# Mutational analysis of a nanobody designed against HapK

The nanobody covered a surface of the bacterial REDY-like protein HapK made up of a methionine-rich helical face and a neighbouring loop that presents a lysine and a glutamine. All structures and binding effects described here were predicted, not measured, and may be mistaken.

Target sequence: MQTPPNLFILYTLKQGVSPQAFEDWVITTDQPAMRSLARVQSFRTYRAERLLMGEGAPGISYIEAFAIPDLEGFTAEDMAGETVQSIMGAFMGFADAPQFIVVSEIK

Starting nanobody sequence: QVQLVESGGGLVQAGGSLRLSCAASGSISGAYVMGWYRQAPGKQRELVAAIDNGGSINYADSVKGRFTISRDNAKNTVYLQMNSLKPGDTAVYYCNLEQFGNLNLYDYWGQGTQVTVSS

Structure prediction before any mutation:
Amino acid sequence: MQTPPNLFILYTLKQGVSPQAFEDWVITTDQPAMRSLARVQSFRTYRAERLLMGEGAPGISYIEAFAIPDLEGFTAEDMAGETVQSIMGAFMGFADAPQFIVVSEIK
Amino acid sequence: QVQLVESGGGLVQAGGSLRLSCAASGSISGAYVMGWYRQAPGKQRELVAAIDNGGSINYADSVKGRFTISRDNAKNTVYLQMNSLKPGDTAVYYCNLEQFGNLNLYDYWGQGTQVTVSS
């Protein structure tokens, strides 16, 4: 059984940043590091390919989905920790205006 | 608060070099990235180069091999060595510091320094 995602991160890349360099970092560094945290039950990164309907490009380039049931504990302990601090430092070099959105599934 | 002061801009002939400096002062803690952006008239501001706490560096494709970013941690200063300058490098160059701390993302900008590359 998989816990549904409860944290989404939406963003574009900074102008001039290579998408290939970012995605390499995601696979080699971001995902392994974040997935190593006990409170992180799942973490997936999606590239926004295109709009299904309408013209133009999507307003965002990437979507991240985390399942972190204990967000209070994550915020109090993990976010100040070495792993999250290191990842945030690198992420800020790639991402432009990221939004960190806590969600609840409507059932 | 963080304050950023750029210096080193100016007029240079194509093929020449310039070195930009950005000194950071104030409360700098936690994870942060310092870097250089540029904006030419009528264009969006774009990343040129960035360096994080751990020394990891990211360059825009258009400047790879010509520009080098470096950091002097003792002085809280980053440098951009710009070699083999082209007229297309003409822009206002801005120093930036992005900081993650206290559950917030903070974004600080310098005033900008003009770089003009003549033919």

Residues are numbered sequentially along each chain, without an antibody numbering scheme. In the starting model, the binder's CDR1 and CDR3 loops lay against the helical face, which included target Met79, Gln85, Met88 and Met92. At the target loop, binder Tyr37 and Glu98 engaged Lys14, and binder Leu47 formed a backbone hydrogen bond with Gln15. Each variant was made from, and compared with, the working design, meaning the best sequence up to that point.

## 1. Arginine in place of Ala31

With arginine in place of Ala31 in CDR1, the nanobody was predicted to bind more weakly. Alanine had rested against target Gln85 and hydrogen-bonded to it through the backbone. The variant could not be placed reliably on HapK, so its contacts were unknown, but a long, charged side chain may not have fitted so close to the helix.

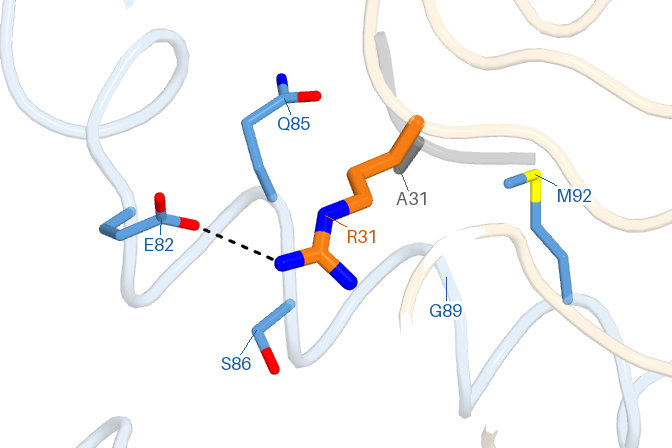
Arginine in place of Ala31 near target Gln85, Ser86 and Gly89, with the old side chain in gray, the new one in orange and target residues in blue. The close-ups each come from a single predicted structure, whose polar contacts are dashed; a bond that most other predictions lack is treated as absent in the text.

## 2. Aspartate in place of Glu98

Aspartate in place of Glu98 in CDR3 had a negative predicted effect. Glutamate had formed a salt bridge with target Lys14 and touched Met92, whereas the variant gave no dependable model of the complex. Aspartate keeps the charge but is one methylene shorter, which suggested that reaching the lysine required the longer side chain.

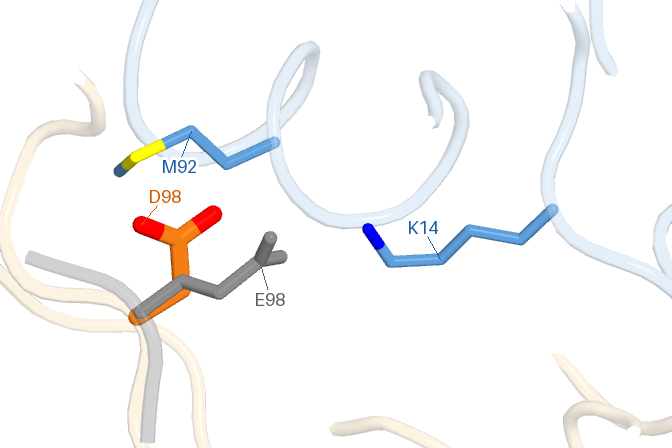
Aspartate in place of Glu98, overlaid on the earlier design's pose, with target Lys14 and Met92.

## 3. Tryptophan in place of Phe100

The variant with tryptophan in place of Phe100 in the binder's CDR3 was predicted to bind more weakly. Phenylalanine had nestled among target Met79, Gln85, Met88 and Met92, where flexible methionine side chains offered good partners for an aromatic ring. The variant's binding mode was uncertain; the larger indole may have exceeded the available space.

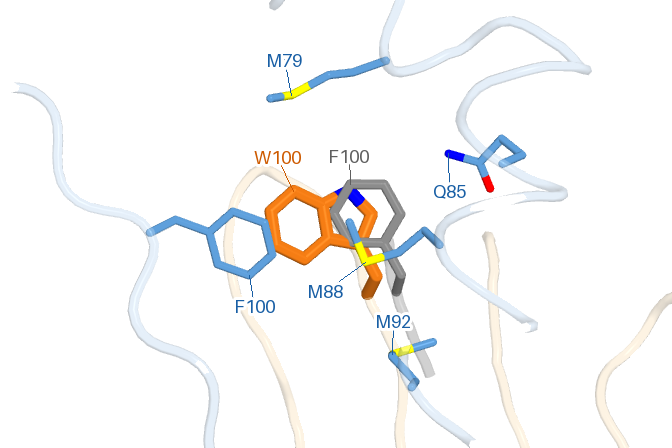
Tryptophan in place of binder Phe100, with target Met79, Gln85, Met88, Met92 and the target's own Phe100.

## 4. Histidine in place of Phe100

Histidine in place of binder Phe100 also weakened predicted binding, and no convincing arrangement of the complex emerged. Histidine is smaller and more polar than phenylalanine and probably matched the methionines poorly. Together with the tryptophan result, this suggested that aromaticity alone was insufficient, and that ring size and hydrophobicity both mattered.

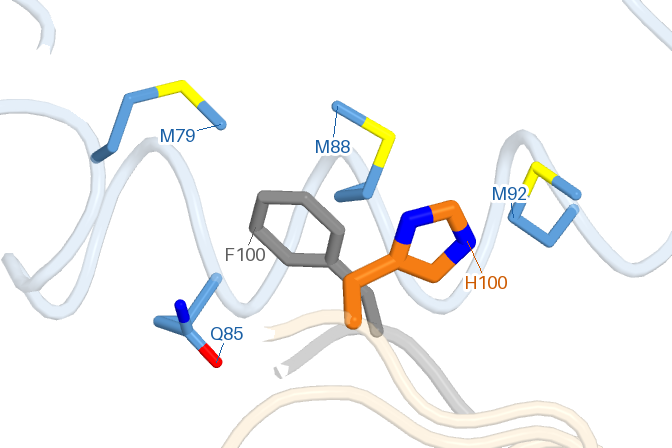
Histidine in place of binder Phe100, with target Met79, Gln85, Met88 and Met92.

## 5. Phenylalanine in place of Val33

For phenylalanine in place of Val33 in CDR1, the predicted effect was negative. Valine had lain against target Gly89, Met92 and Gly93, where the glycines allow a close approach to the helix backbone. The variant had no well-defined position on the target, possibly because a bulky ring prevented that approach.

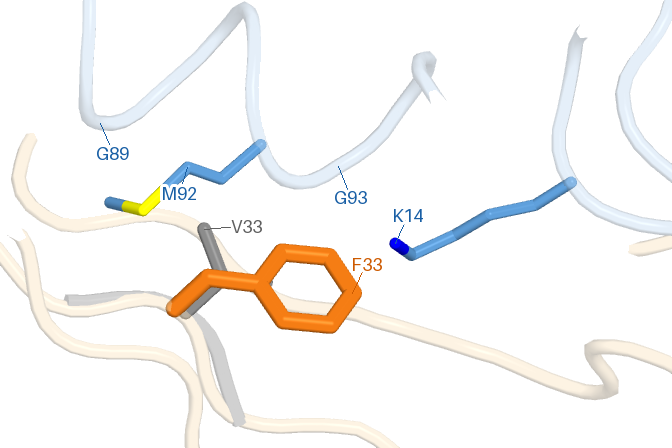
Phenylalanine in place of Val33, with target Lys14, Gly89, Met92 and Gly93.

## 6. Tryptophan in place of Asp52

Weaker binding was predicted for tryptophan in place of Asp52 in CDR2. Aspartate had only grazed target Gly89 and Ala90, and the variant's contacts could not be assigned with confidence. The sparse original contact may not have signified a cavity large enough for tryptophan.

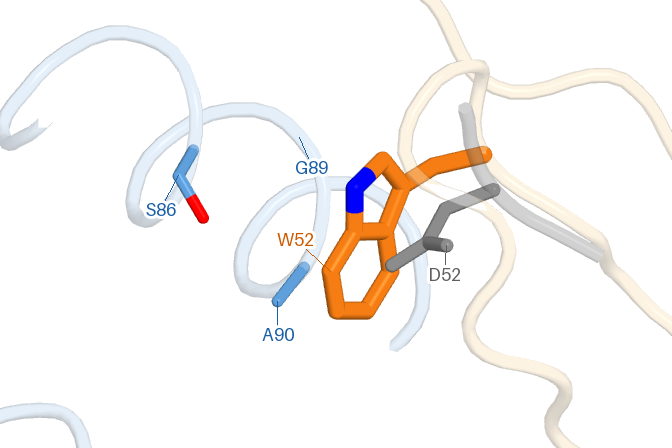
Tryptophan in place of Asp52, with target Ser86, Gly89 and Ala90.

## 7. Arginine in place of Asn104

Arginine in place of Asn104 in CDR3 left predicted binding about the same. Neither residue made lasting contact with HapK, which probably explained why the added length and charge were tolerated. The mutation was not kept.

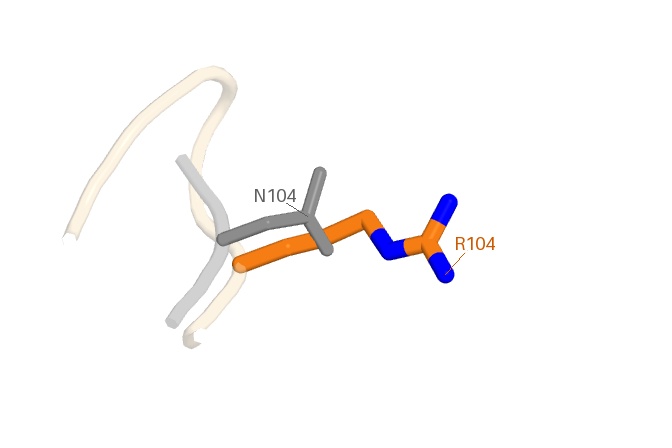
Arginine in place of Asn104, with no target residue close enough to be drawn.

## 8. Glutamine in place of Val33

With glutamine in place of Val33, the nanobody was predicted to bind more weakly. Valine's contacts with target Gly89, Met92 and Gly93 gave way to a poorly determined complex. Polar glutamine and nonpolar phenylalanine had now both fared worse here, pointing to their greater size or lack of β-branching as a shared cause.

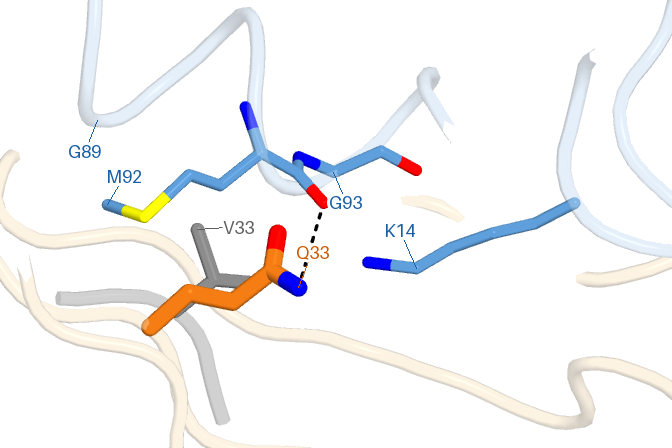
Glutamine in place of Val33, with target Lys14, Gly89, Met92 and Gly93.

## 9. Serine in place of Ala31

The predicted effect of serine in place of Ala31 was neutral. Serine preserved alanine's contacts with target Gln85 and added hydrogen bonding to that residue's side chain and backbone. Such bonds may only have repaid the cost of taking polar groups out of water. The starting sequence remained the working design.

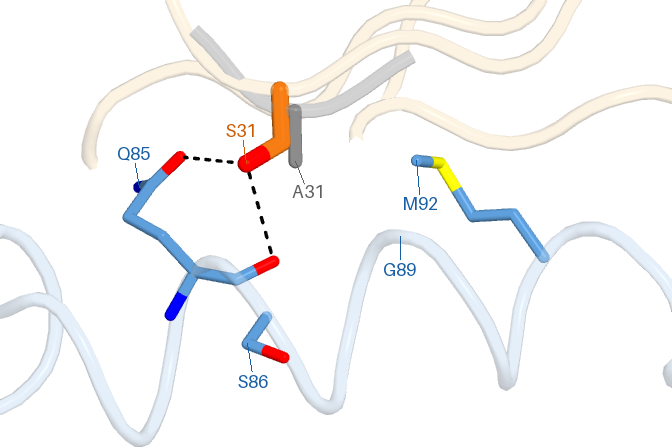
Serine in place of Ala31, with target Gln85, Ser86, Gly89 and Met92.

## 10. Asparagine in place of Tyr32

The variant with asparagine in place of Tyr32 in CDR1 was predicted to bind more tightly and became the working design. Both residues merely brushed target Met92, so direct contact did not explain the gain.

Elsewhere, binder Asp52 gained a hydrogen bond to the backbone of target Ala90, and binder Asn58 met target Phe94. Binder Val33 lost contact with target Gly89 and Gly93, as did binder Glu98 with target Met92. The smaller residue may have let the nanobody settle differently, bringing CDR2 toward the helix.

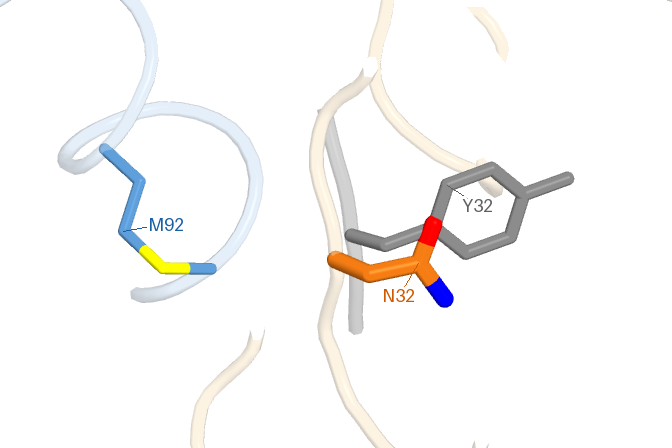
Asparagine in place of Tyr32, with target Met92.

## 11. Valine in place of Asn58

Valine in place of Asn58 in CDR2 had a large positive predicted effect and was carried forward alongside Asn32. Asparagine had hydrogen-bonded to the backbone of target Gly93 and touched Phe94. Valine gave up the hydrogen bond and packed against both residues.

Contacts also appeared between binder Leu47 and target Val17, binder Ser56 and target Ala90, and binder Ala60 and target Gly16. A compact hydrophobic side chain probably suited the glycine and its aromatic neighbour better than an amide, which is costly to bury.

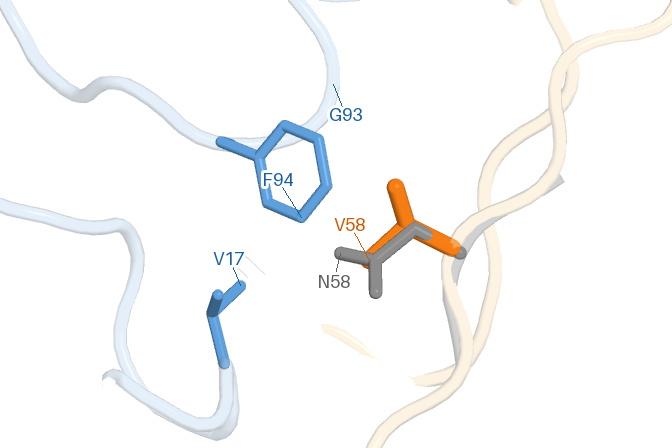
Valine in place of Asn58, with target Val17, Gly93 and Phe94.

## 12. Serine in place of Gly30

Serine in place of Gly30 in CDR1 weakened predicted binding. Glycine had made only glancing contact with target Gln85, and serine formed a hydrogen bond to it. Binder Asp52 also gained packing against target Ala90, but binder Ser56 lost it, and binder Ala31 parted from target Met88. Glycine may have permitted a loop shape worth more than the new bond.

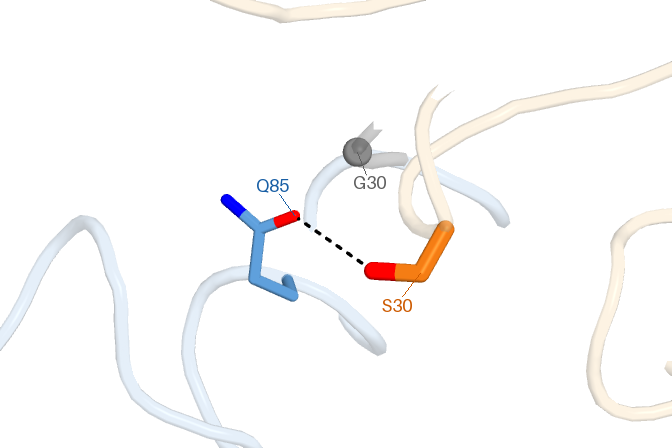
Serine in place of Gly30, with target Gln85.

## 13. Threonine in place of Val58

With threonine in place of Val58, the nanobody was predicted to bind far more weakly. Threonine still touched target Phe94 but no longer Gly93. Binder Ser56 lost contact with target Ala90, although binder Leu105 reached target Phe100.

Threonine has nearly the shape of valine, with a hydroxyl replacing one methyl group. Together with the asparagine comparison, this supported the inference that the site favored a wholly nonpolar side chain.

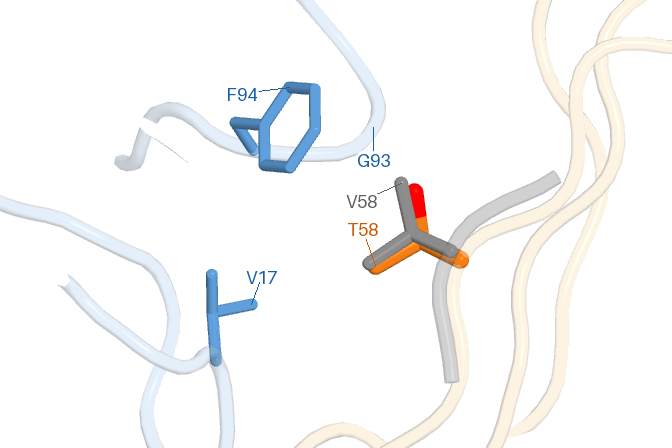
Threonine in place of Val58, with target Val17, Gly93 and Phe94.

## 14. Isoleucine in place of Leu105

Tighter binding was predicted for isoleucine in place of Leu105 in CDR3, and the mutation joined the working design. Leucine had contacted target Met92 and Pro98, whereas isoleucine lay against Met88 and Met92. Because the two side chains are isomers, the benefit probably came from shape, with the different branching directing nonpolar surface toward the methionines.

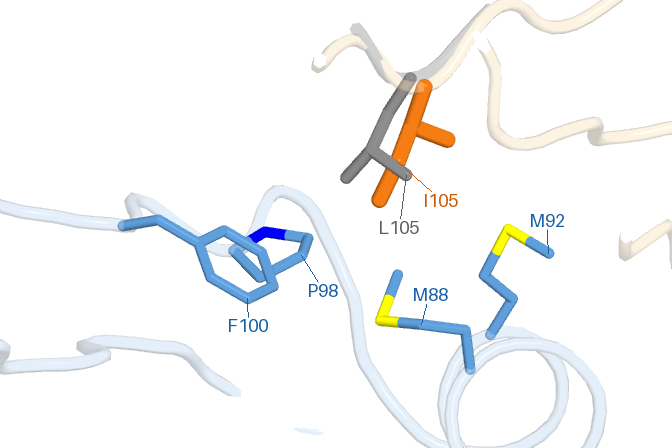
Isoleucine in place of Leu105, with target Met88, Met92, Pro98 and Phe100.

## 15. Proline in place of Gly30

For proline in place of Gly30, the predicted effect was negative. Like glycine, proline scarcely reached target Gln85. Binder Asp52 and Glu98 gained packing against target Ala90 and Met92, respectively, but binder Ala31 lost target Met88 and binder Ser56 lost target Ala90. The same losses had accompanied serine, consistent with CDR1 needing glycine's backbone freedom.

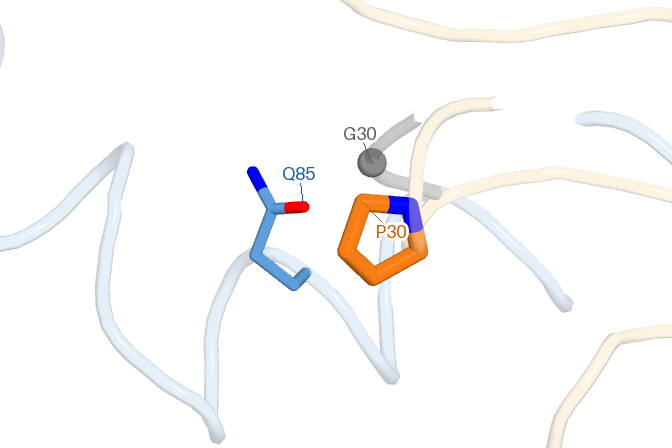
Proline in place of Gly30, with target Gln85.

## 16. Arginine in place of Ile105

Arginine in place of Ile105 had a large negative predicted effect. The contacts with target Met88 and Met92 disappeared, and arginine lay against target Ala97 instead. Its charged group was probably a poor match for the methionine patch, leaving that hydrophobic surface less well covered.

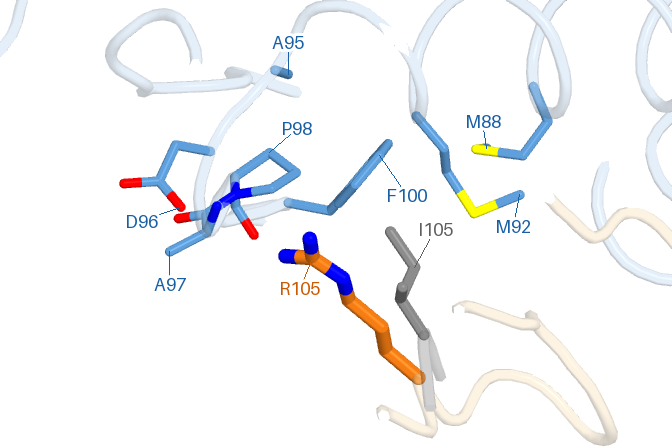
Arginine in place of Ile105, with target residues including Met88, Met92, Asp96 and Ala97.

## 17. Methionine in place of Val33

The variant with methionine in place of Val33 was predicted to bind far more weakly. In the working design, valine touched target Met92; methionine reached Ala90 and Gly93 as well. Binder Glu98 regained target Met92, but binder Ala31 and Ser56 lost target Met88 and Ala90, respectively. Despite its broader contact, the longer side chain may have displaced neighbouring parts of the interface, in keeping with the other large replacements here.

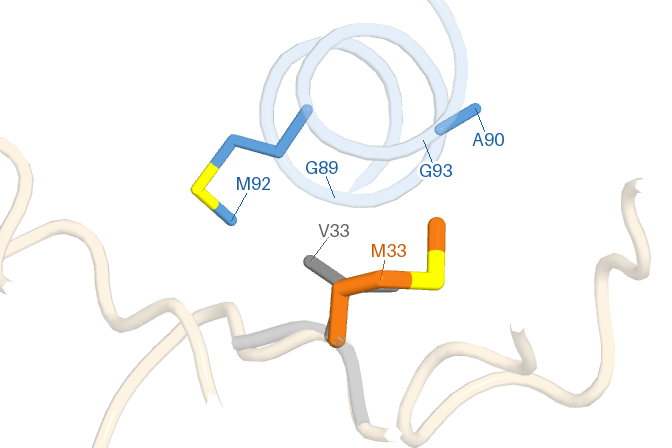
Methionine in place of Val33, with target Gly89, Ala90, Met92 and Gly93.

## The resulting design and what the predictions favor

The best design carried asparagine in place of Tyr32, valine in place of Asn58 and isoleucine in place of Leu105. It was predicted to bind far more tightly than the starting nanobody, and its interface was modelled with confidence.

Final nanobody sequence: QVQLVESGGGLVQAGGSLRLSCAASGSISGANVMGWYRQAPGKQRELVAAIDNGGSIVYADSVKGRFTISRDNAKNTVYLQMNSLKPGDTAVYYCNLEQFGNLNIYDYWGQGTQVTVSS

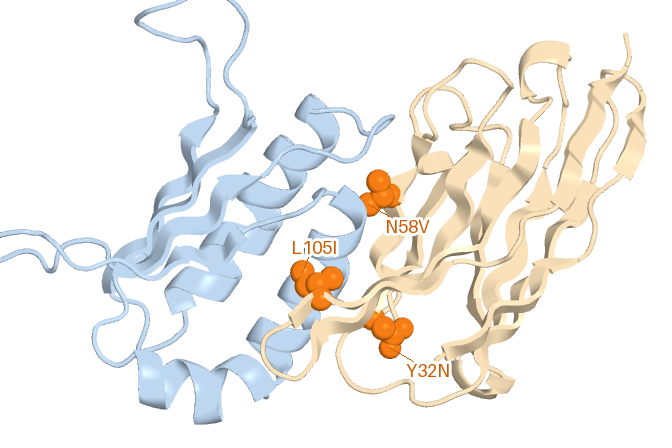
The final complex, with HapK in pale blue, the nanobody in pale orange and the side chains that differ from the start as orange spheres.

The predictions favor closely fitted nonpolar side chains along HapK's helical face: binder Phe100 and Ile105 on target Met88 and Met92, a compact Val33 on target Met92, and Val58 on target Gly93 and Phe94. At the target loop, they favor glutamate at binder position 98, long enough to pair with Lys14. Binder Tyr37, Glu46 and Leu47 also contacted that loop, and binder Leu103 covered target Thr75 and Met79, but these positions were not varied. In CDR1, the predictions favor glycine at 30, a small residue at 31 and asparagine over tyrosine at 32.

They disfavor bulky replacements at binder positions 31, 33, 52 and 100, and polar or charged ones at 58, 100 and 105. Added hydrogen bonds to target Gln85 brought no predicted benefit, whereas the largest predicted gain came from exchanging a hydrogen-bonding side chain for a small hydrophobic one.